Researcher: The binder covers a loop, an adjoining helix and nearby strands on a cytochrome b5 heme-binding domain-containing protein from Tylenchomorpha. It is an antibody Fv.

Target: MSLGVPSTVKSETGRVKVALAPDRSLMAWVRLSESEDLASQKLMSVDDEELKQHNRIEDCWIVLFGMVYDVTRYLEFHPGGVDEIMQVAGGDGTRLFQEEHGWVNYQNMLKSCIVGPYRKSS

Starting design: VH: EVQLVESGGGLVKPGGSLRLSCAASGFTFSDDWNSWVRQTPEKRLEWVATILPDGFLTYFPDSVQGRFTISRDNAKNSLYLQMNSLRAEDTAVYYCARFDIEDEENGYDSWGQGTTVTVSS VL: DIVMTQTPLSLSVTPGQPASISCKSSQSLLRSKGDNALNWYLQKPGQSPQLLIYLADKLASGVPDRFSGSGSGTDFTLKISRVEAEDVGVYYCLQPRYIPMTFGGGTKVEIK

In silico complex, binder last:
């Protein structure tokens, strides 16, 4: 189901939360990332011009700590929502990540998403 | 002048292990991509491993993934290839190489003289 | 994996005559910034490989200008305008962009 839309569930405090479909849980992500190589390609290096081209929901790359990740398949599993990641799509998301998730082991979580090292064009 | 000198090759039985070393002079490994490339008896060249300057990212082809490890000792300006679970197909001359081909003004790489690994019963 | 196909497998050349070697990749090597990630190497007898051409058409430092590279996308050519005795050896192309990096099978050049 390529266009599944999550249902909306209210919490007991009245705030609206997006309910995740059963196949978009953290455990589903772990199983997917362990079973597949999720990067659309693997490169010896990635420059700005190439990185910028991958800035859409259906083709999304970000930089974290000098490494480029293809997070296209991760977007629907992200607890902070798709829009949070799309702020930095096709660019360097290291600072945003440090502000929101500074202690999370992103390296293990996104290991299957590695495209290659980021080398900013001179 | 840039020099790369490999050592540690030899004869080993299938399932065995070897550790190859590459000593560098004339440049600093920590600033460049550092790789191992092997040449089979049939004279085919095969890329075997790459380590990036900070040592964080290493790359391997599927043929050696999980069996080989690449590492670097910046204090000794040396590159290493740990080869485990060796197979007859790993028989080759192993070259240490520096690939700095993204320098727009100088296509620049360097290869050592090679060290021979023979995996045979 | 990107397959690199070189032709011919061997080449016998009269001294002073030109030589041409083809390398074809199974995928485009053209980068977003307009160059092509394709190198050429020569391995002379008893030596390790040495870089001749990088980015498809750029001559490496110290390489004689009788060597030239051309091509784009999937089709690349190395040319030697006048083959000399010191040009004997095996020529390889390499794509160093995509993981795994892959070499062509080699072209042996001999003097006849």
């Amino acid at each position: 189901m390529s266009l599944g839309v999550p249902s909306t569930v209210k919490s007991e405090t009245g705030r609206v939360k997006v309910a995740l479909a059963p196949d978009r849980s953290l455990m589903a992500w772990v199983r997917l990332s362990e079973s597949e190589d999720l990067a659309s390609q693997k490169l010896m290096s990635v420059d700005d011009e190439e990185l910028k081209q991958h800035n859409r929901i259906e083709d999304c790359w970000i930089v974290l700590f000098g490494m480029v990740y293809d997070v296209t398949r991760y977007l629907e599993f992200h607890p902070g929502g798709v829009d949070e990641i799309m702020q930095v799509a096709g660019g360097d998301g290291t600072r945003l990540f440090q502000e929101e998730h500074g202690w999370v082991n992103y390296q293990n979580m996104l290991k299957s998403c590695i495209v290659g090292p980021y080398r900013k064009s001179s | 002048e840039v020099q790369l000198v490999e050592s540690g090759g030899g004869l080993v039985k299938p399932g065995g292990s070897l550790r190859l070393s590459c000593a560098a002079s004339g440049f600093t490994f920590s600033d460049d991509w550092n790789s191992w490339v092997r040449q089979t008896p049939e004279k085919r060249l095969e890329w075997v491993a790459t380590i990036l300057p900070d040592g964080f990212l290493t790359y391997f082809p599927d043929s050696v993934q999980g069996r080989f490890t690449i590492s670097r000792d910046n204090a000794k300006n040396s590159l290493y290839l740990q080869m485990n679970s060796l197979r007859a197909e790993d028989t080759a001359v192993y070259y240490c190489a520096r690939f700095d081909i993204e320098d727009e003004e100088n296509g620049y790489d360097s290869w050592g003289q090679g060290t021979t690994v023979t995996v045979s019963s | 994996d990107i397959v690199m196909t070189q032709t011919p497998l061997s080449l016998s050349v009269t001294p002073g005559q030109p030589a041409s070697i083809s390398c074809k990749s199974s995928q485009s090597l053209l980068r977003s910034k307009g160059d092509n990630a394709l190198n050429w190497y020569l391995q002379k007898p008893g030596q390790s490989p040495q870089l001749l051409i990088y980015l498809a058409d750029k001559l490496a430092s110290g390489v004689p200008d009788r060597f030239s590279g051309s091509g784009s996308g999937t089709d690349f050519t190395l040319k030697i305008s006048r083959v000399e005795a010191e040009d004997v050896g095996v020529y390889y192309c390499l794509q160093p962009r995509y993981i795994p990096m892959t070499f062509g099978g080699g072209t042996k050049v001999e003097i006849k």

Modeller: All structures and binding outcomes here are computed, not measured. Numbering runs sequentially along each chain. Binder residues carry HC (heavy chain) or LC (light chain); unlabelled residues are the target's.

Researcher: LC Lys33 to Leu: good or bad idea for binding?

Modeller: Bad idea; predicted binding drops. Lysine grazes Asp47 and Glu49, whereas leucine only brushes Ser121, and LC Ser32 loses its hydrogen bond to Gln53. A positive charge probably suits this acidic patch. The starting design stays the current lead.

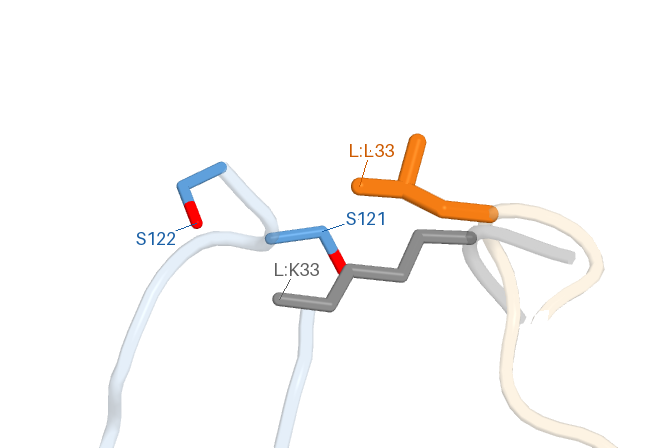
LC Lys33 to Leu near Ser121 and Ser122, with the old binder overlaid on the new pose: old side chain gray, new orange, target residues blue. Here and below, any dashes link polar atoms that lie close in one sampled model; the discussion ignores those that don't recur across predictions.

Researcher: What is the expected affinity change for LC Ile99 to Leu?

Modeller: None to speak of, so isoleucine stays. Both make a backbone hydrogen bond with Lys42 and pack against Lys42 and Met44. Leucine also reaches Leu43, to no apparent benefit.

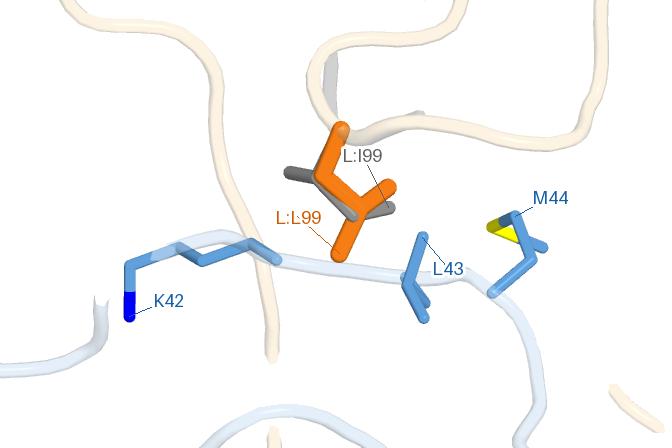
LC Ile99 to Leu beside Lys42, Leu43 and Met44.

Researcher: If the binder carried HC Leu57 to Trp, would it bind more strongly?

Modeller: Yes, it is predicted to, and this becomes the current lead. Either side chain rests on Met67. The gains lie elsewhere: LC Lys33 forms a salt bridge with Asp47 and packs against Glu49, while LC Ser32 hydrogen-bonds to Glu50. The benefit may be indirect.

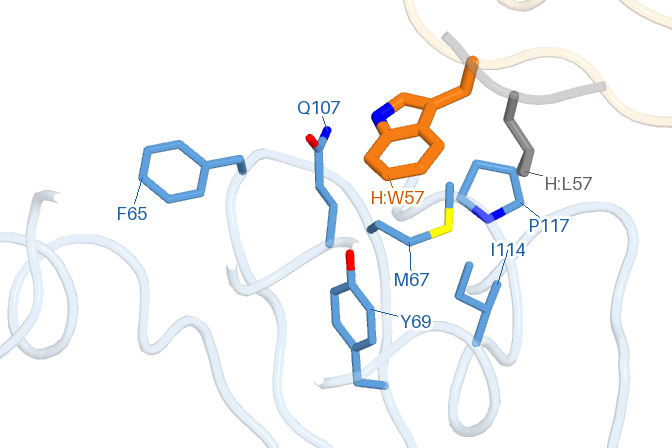
HC Leu57 to Trp among Phe65, Met67, Tyr69, Gln107, Ile114 and Pro117.

Researcher: Is LC Ser32 to Ala a good idea?

Modeller: It is; predicted affinity rises, and alanine joins the current lead. It keeps serine's packing against Glu49 and Glu50 but gives up the hydroxyl's hydrogen bond to Glu50. Perhaps that bond does not repay the cost of stripping water from the hydroxyl.

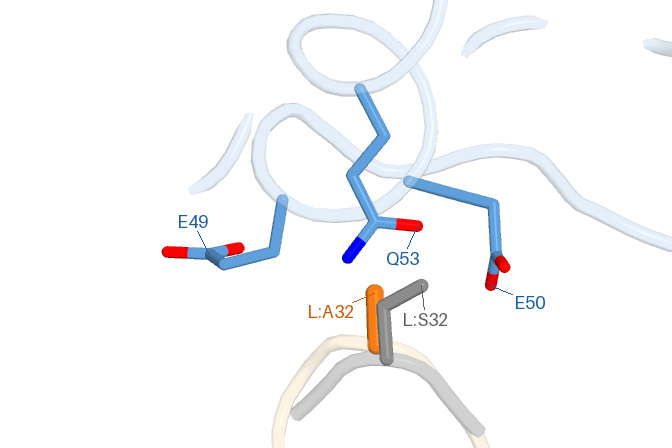
LC Ser32 to Ala beside Glu49, Glu50 and Gln53.

Researcher: How should affinity respond to LC Arg97 to Tyr?

Modeller: Hardly at all in the prediction, so arginine stays. Both touch Leu43 and share a backbone hydrogen bond with Met44. Tyrosine trades the Glu50 salt bridge for packing against Ser45 and a hydrogen bond to its backbone, apparently an even exchange.

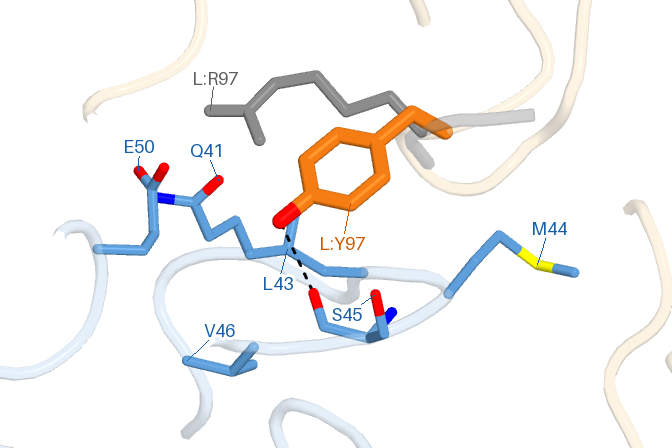
LC Arg97 to Tyr with Gln41, Leu43 to Val46, and Glu50.

Researcher: Would HC Trp33 to Phe, LC Arg97 to Phe and LC Tyr98 to Leu together strengthen binding?

Modeller: No, predicted binding weakens sharply, and none is kept. HC Phe33 still meets Met44, Pro117 and Arg119, and LC Leu98 still meets Leu43. LC Phe97 loses the Glu50 salt bridge without a polar replacement. That may hurt, but this trial cannot separate the changes.

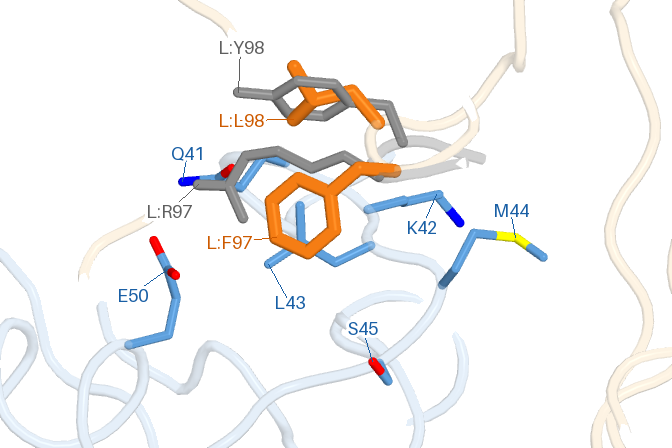
LC Arg97 to Phe and LC Tyr98 to Leu with Gln41 to Ser45 and Glu50.

Researcher: HC Pro53 to Asp, LC Arg97 to Tyr and LC Ile99 to Val: good or bad idea?

Modeller: Neither, really. Predicted binding holds steady, and the current lead stands. HC Asp53 forms a salt bridge with Arg119 where proline had no stable contact. LC Tyr97 again swaps Glu50 for Ser45, and LC Val99 preserves isoleucine's contacts. HC Tyr59 leaves Pro117, possibly offsetting any gain.

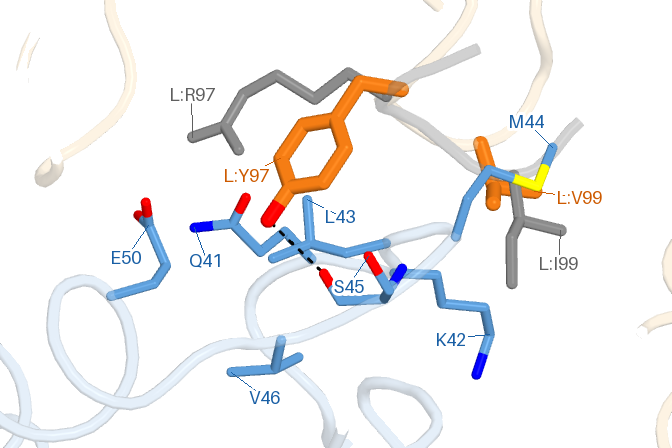
LC Arg97 to Tyr and LC Ile99 to Val with Gln41 to Val46 and Glu50.

Researcher: What affinity change is expected from HC Glu102 to His?

Modeller: Essentially none, so it is not adopted. Glutamate lies against Arg119, while histidine only grazes Ser45, suggesting that the Arg119 contact contributes little.

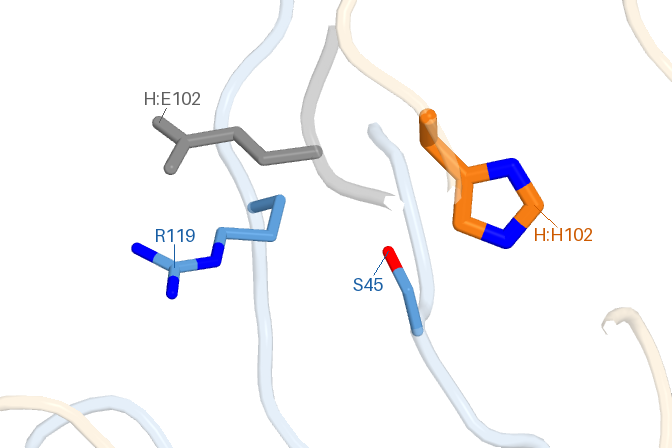
HC Glu102 to His near Ser45 and Arg119.

Researcher: With HC Trp57 to Phe, would binding get stronger?

Modeller: No, it is predicted to stay about the same, and tryptophan remains. The smaller ring keeps Met67 and exchanges Ile114 for Gly66. Covering Met67 seems not to require tryptophan's bulk.

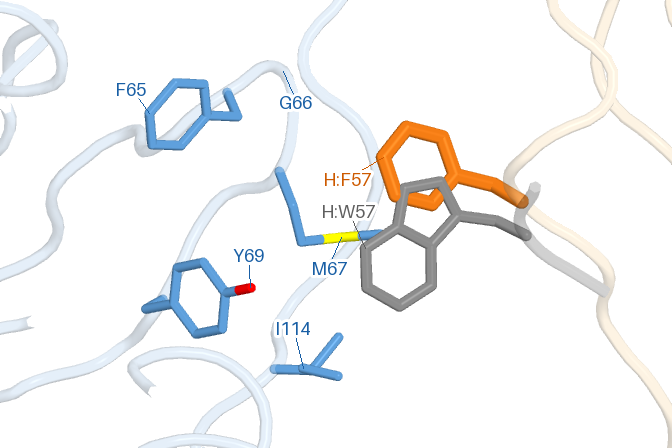
HC Trp57 to Phe among Phe65, Gly66, Met67, Tyr69 and Ile114.

Researcher: Is HC Glu102 to Trp a good or bad idea?

Modeller: Neither; modelled binding is level, so glutamate stays. Tryptophan keeps the Arg119 contact and adds Ser45, but neither bulk nor charge appears to matter much here.

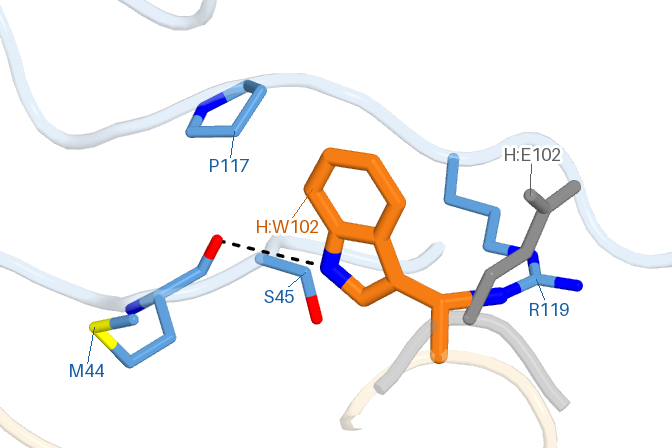
HC Glu102 to Trp near Met44, Ser45, Pro117 and Arg119.

Researcher: What is the expected effect of HC Phe56 to Leu on affinity?

Modeller: Nothing appreciable, and phenylalanine stays. Its ring only skims Gln107, and leucine makes no lasting contact, so the position looks peripheral.

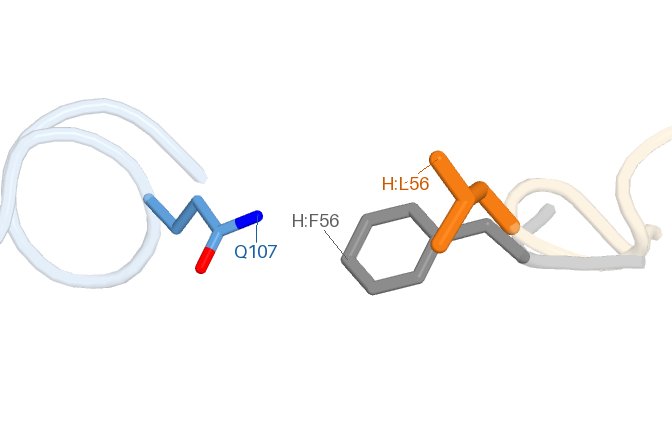
HC Phe56 to Leu near Gln107.

Researcher: If the binder carried HC Trp33 to Val, HC Trp57 to Leu and LC Arg97 to Tyr, would it bind more tightly?

Modeller: Yes, predicted binding strengthens, and all three enter the current lead. HC Val33 gives up tryptophan's contacts with Met44, Pro117 and Arg119. HC Leu57 retains Met67 and Ile114, and LC Tyr97 engages Ser45 instead of Glu50. Meanwhile, HC Tyr59 moves from Pro117 to Lys42 and Leu43, hydrogen-bonding to the Leu43 backbone. Less bulk may let the target's loop settle closer, though no single change can take the credit.

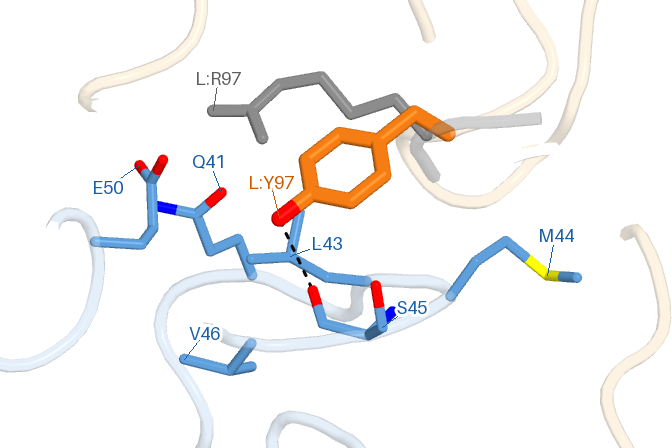
LC Arg97 to Tyr with Gln41, Leu43 to Val46, and Glu50.

Researcher: Good or bad idea: HC Glu102 to Leu, LC Lys33 to Arg and LC Ile99 to Val?

Modeller: Neither; computed binding barely moves, and none is carried forward. HC Leu102 replaces a hydrogen bond to Ser45 with packing against Arg119. LC Arg33 preserves the Asp47 salt bridge, and LC Val99 keeps its hold on Lys42 through Met44, so both look like conservative swaps.

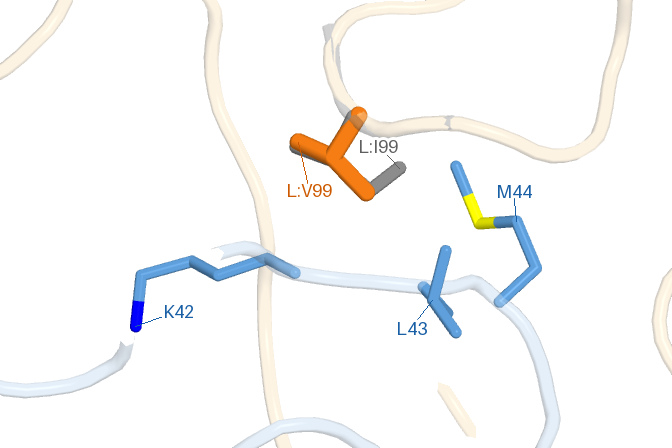
LC Ile99 to Val beside Lys42, Leu43 and Met44.

Researcher: What affinity change is expected for LC Tyr97 to Met?

Modeller: A large decrease, so tyrosine stays. Methionine keeps the backbone bond with Met44 and packs against it, but loses Leu43 and both Ser45 contacts. LC Ala32 also loses its backbone hydrogen bond to Glu50. The position probably needs both packing against Leu43 and a polar partner, which arginine and tyrosine each achieve.

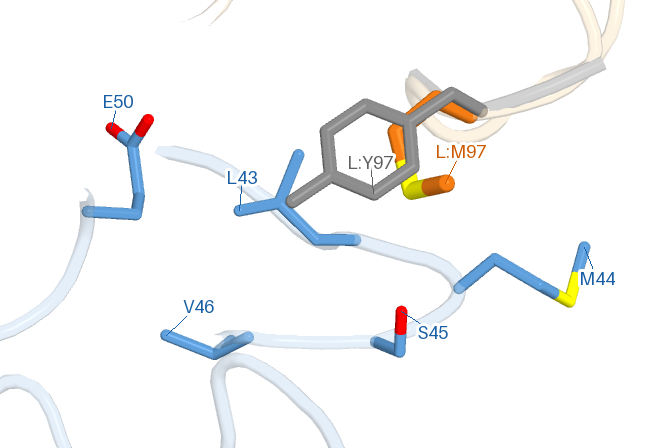
LC Tyr97 to Met with Leu43 to Val46 and Glu50.

Researcher: Which design is best overall?

Modeller: The one carrying HC Trp33 to Val, LC Ser32 to Ala and LC Arg97 to Tyr, with HC Leu57 restored. It is predicted to bind far better than the start, with a confidently modelled interface.

Final design: VH: EVQLVESGGGLVKPGGSLRLSCAASGFTFSDDVNSWVRQTPEKRLEWVATILPDGFLTYFPDSVQGRFTISRDNAKNSLYLQMNSLRAEDTAVYYCARFDIEDEENGYDSWGQGTTVTVSS VL: DIVMTQTPLSLSVTPGQPASISCKSSQSLLRAKGDNALNWYLQKPGQSPQLLIYLADKLASGVPDRFSGSGSGTDFTLKISRVEAEDVGVYYCLQPYYIPMTFGGGTKVEIK

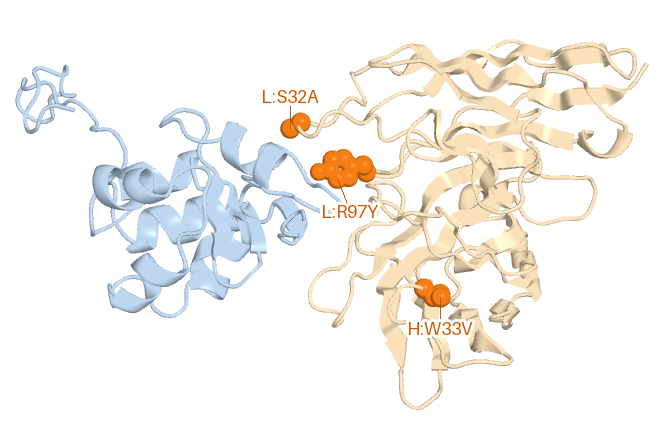
The final complex, with the target pale blue, the binder pale orange and side chains that differ from the start as orange spheres.

Researcher: What does this target want from a binder?

Modeller: The predictions favor a close grip on the loop from Lys42 to Ser45. LC Tyr97 and LC Ile99 pair with its backbone, while HC Tyr59, LC Tyr98 and LC Met101 pack against it. Tyrosine or arginine suits LC position 97, and isoleucine, leucine or valine suits LC position 99.

The acidic patch of Asp47, Glu49 and Glu50 favors alanine at LC position 32 and a positive charge at LC position 33. Met67 accepts several hydrophobic side chains at HC position 57, where leucine works alongside a small HC Val33. HC positions 56 and 102 look tolerant. The predictions argue against leucine at LC position 33, methionine at LC position 97, and combining HC Phe33, LC Phe97 and LC Leu98.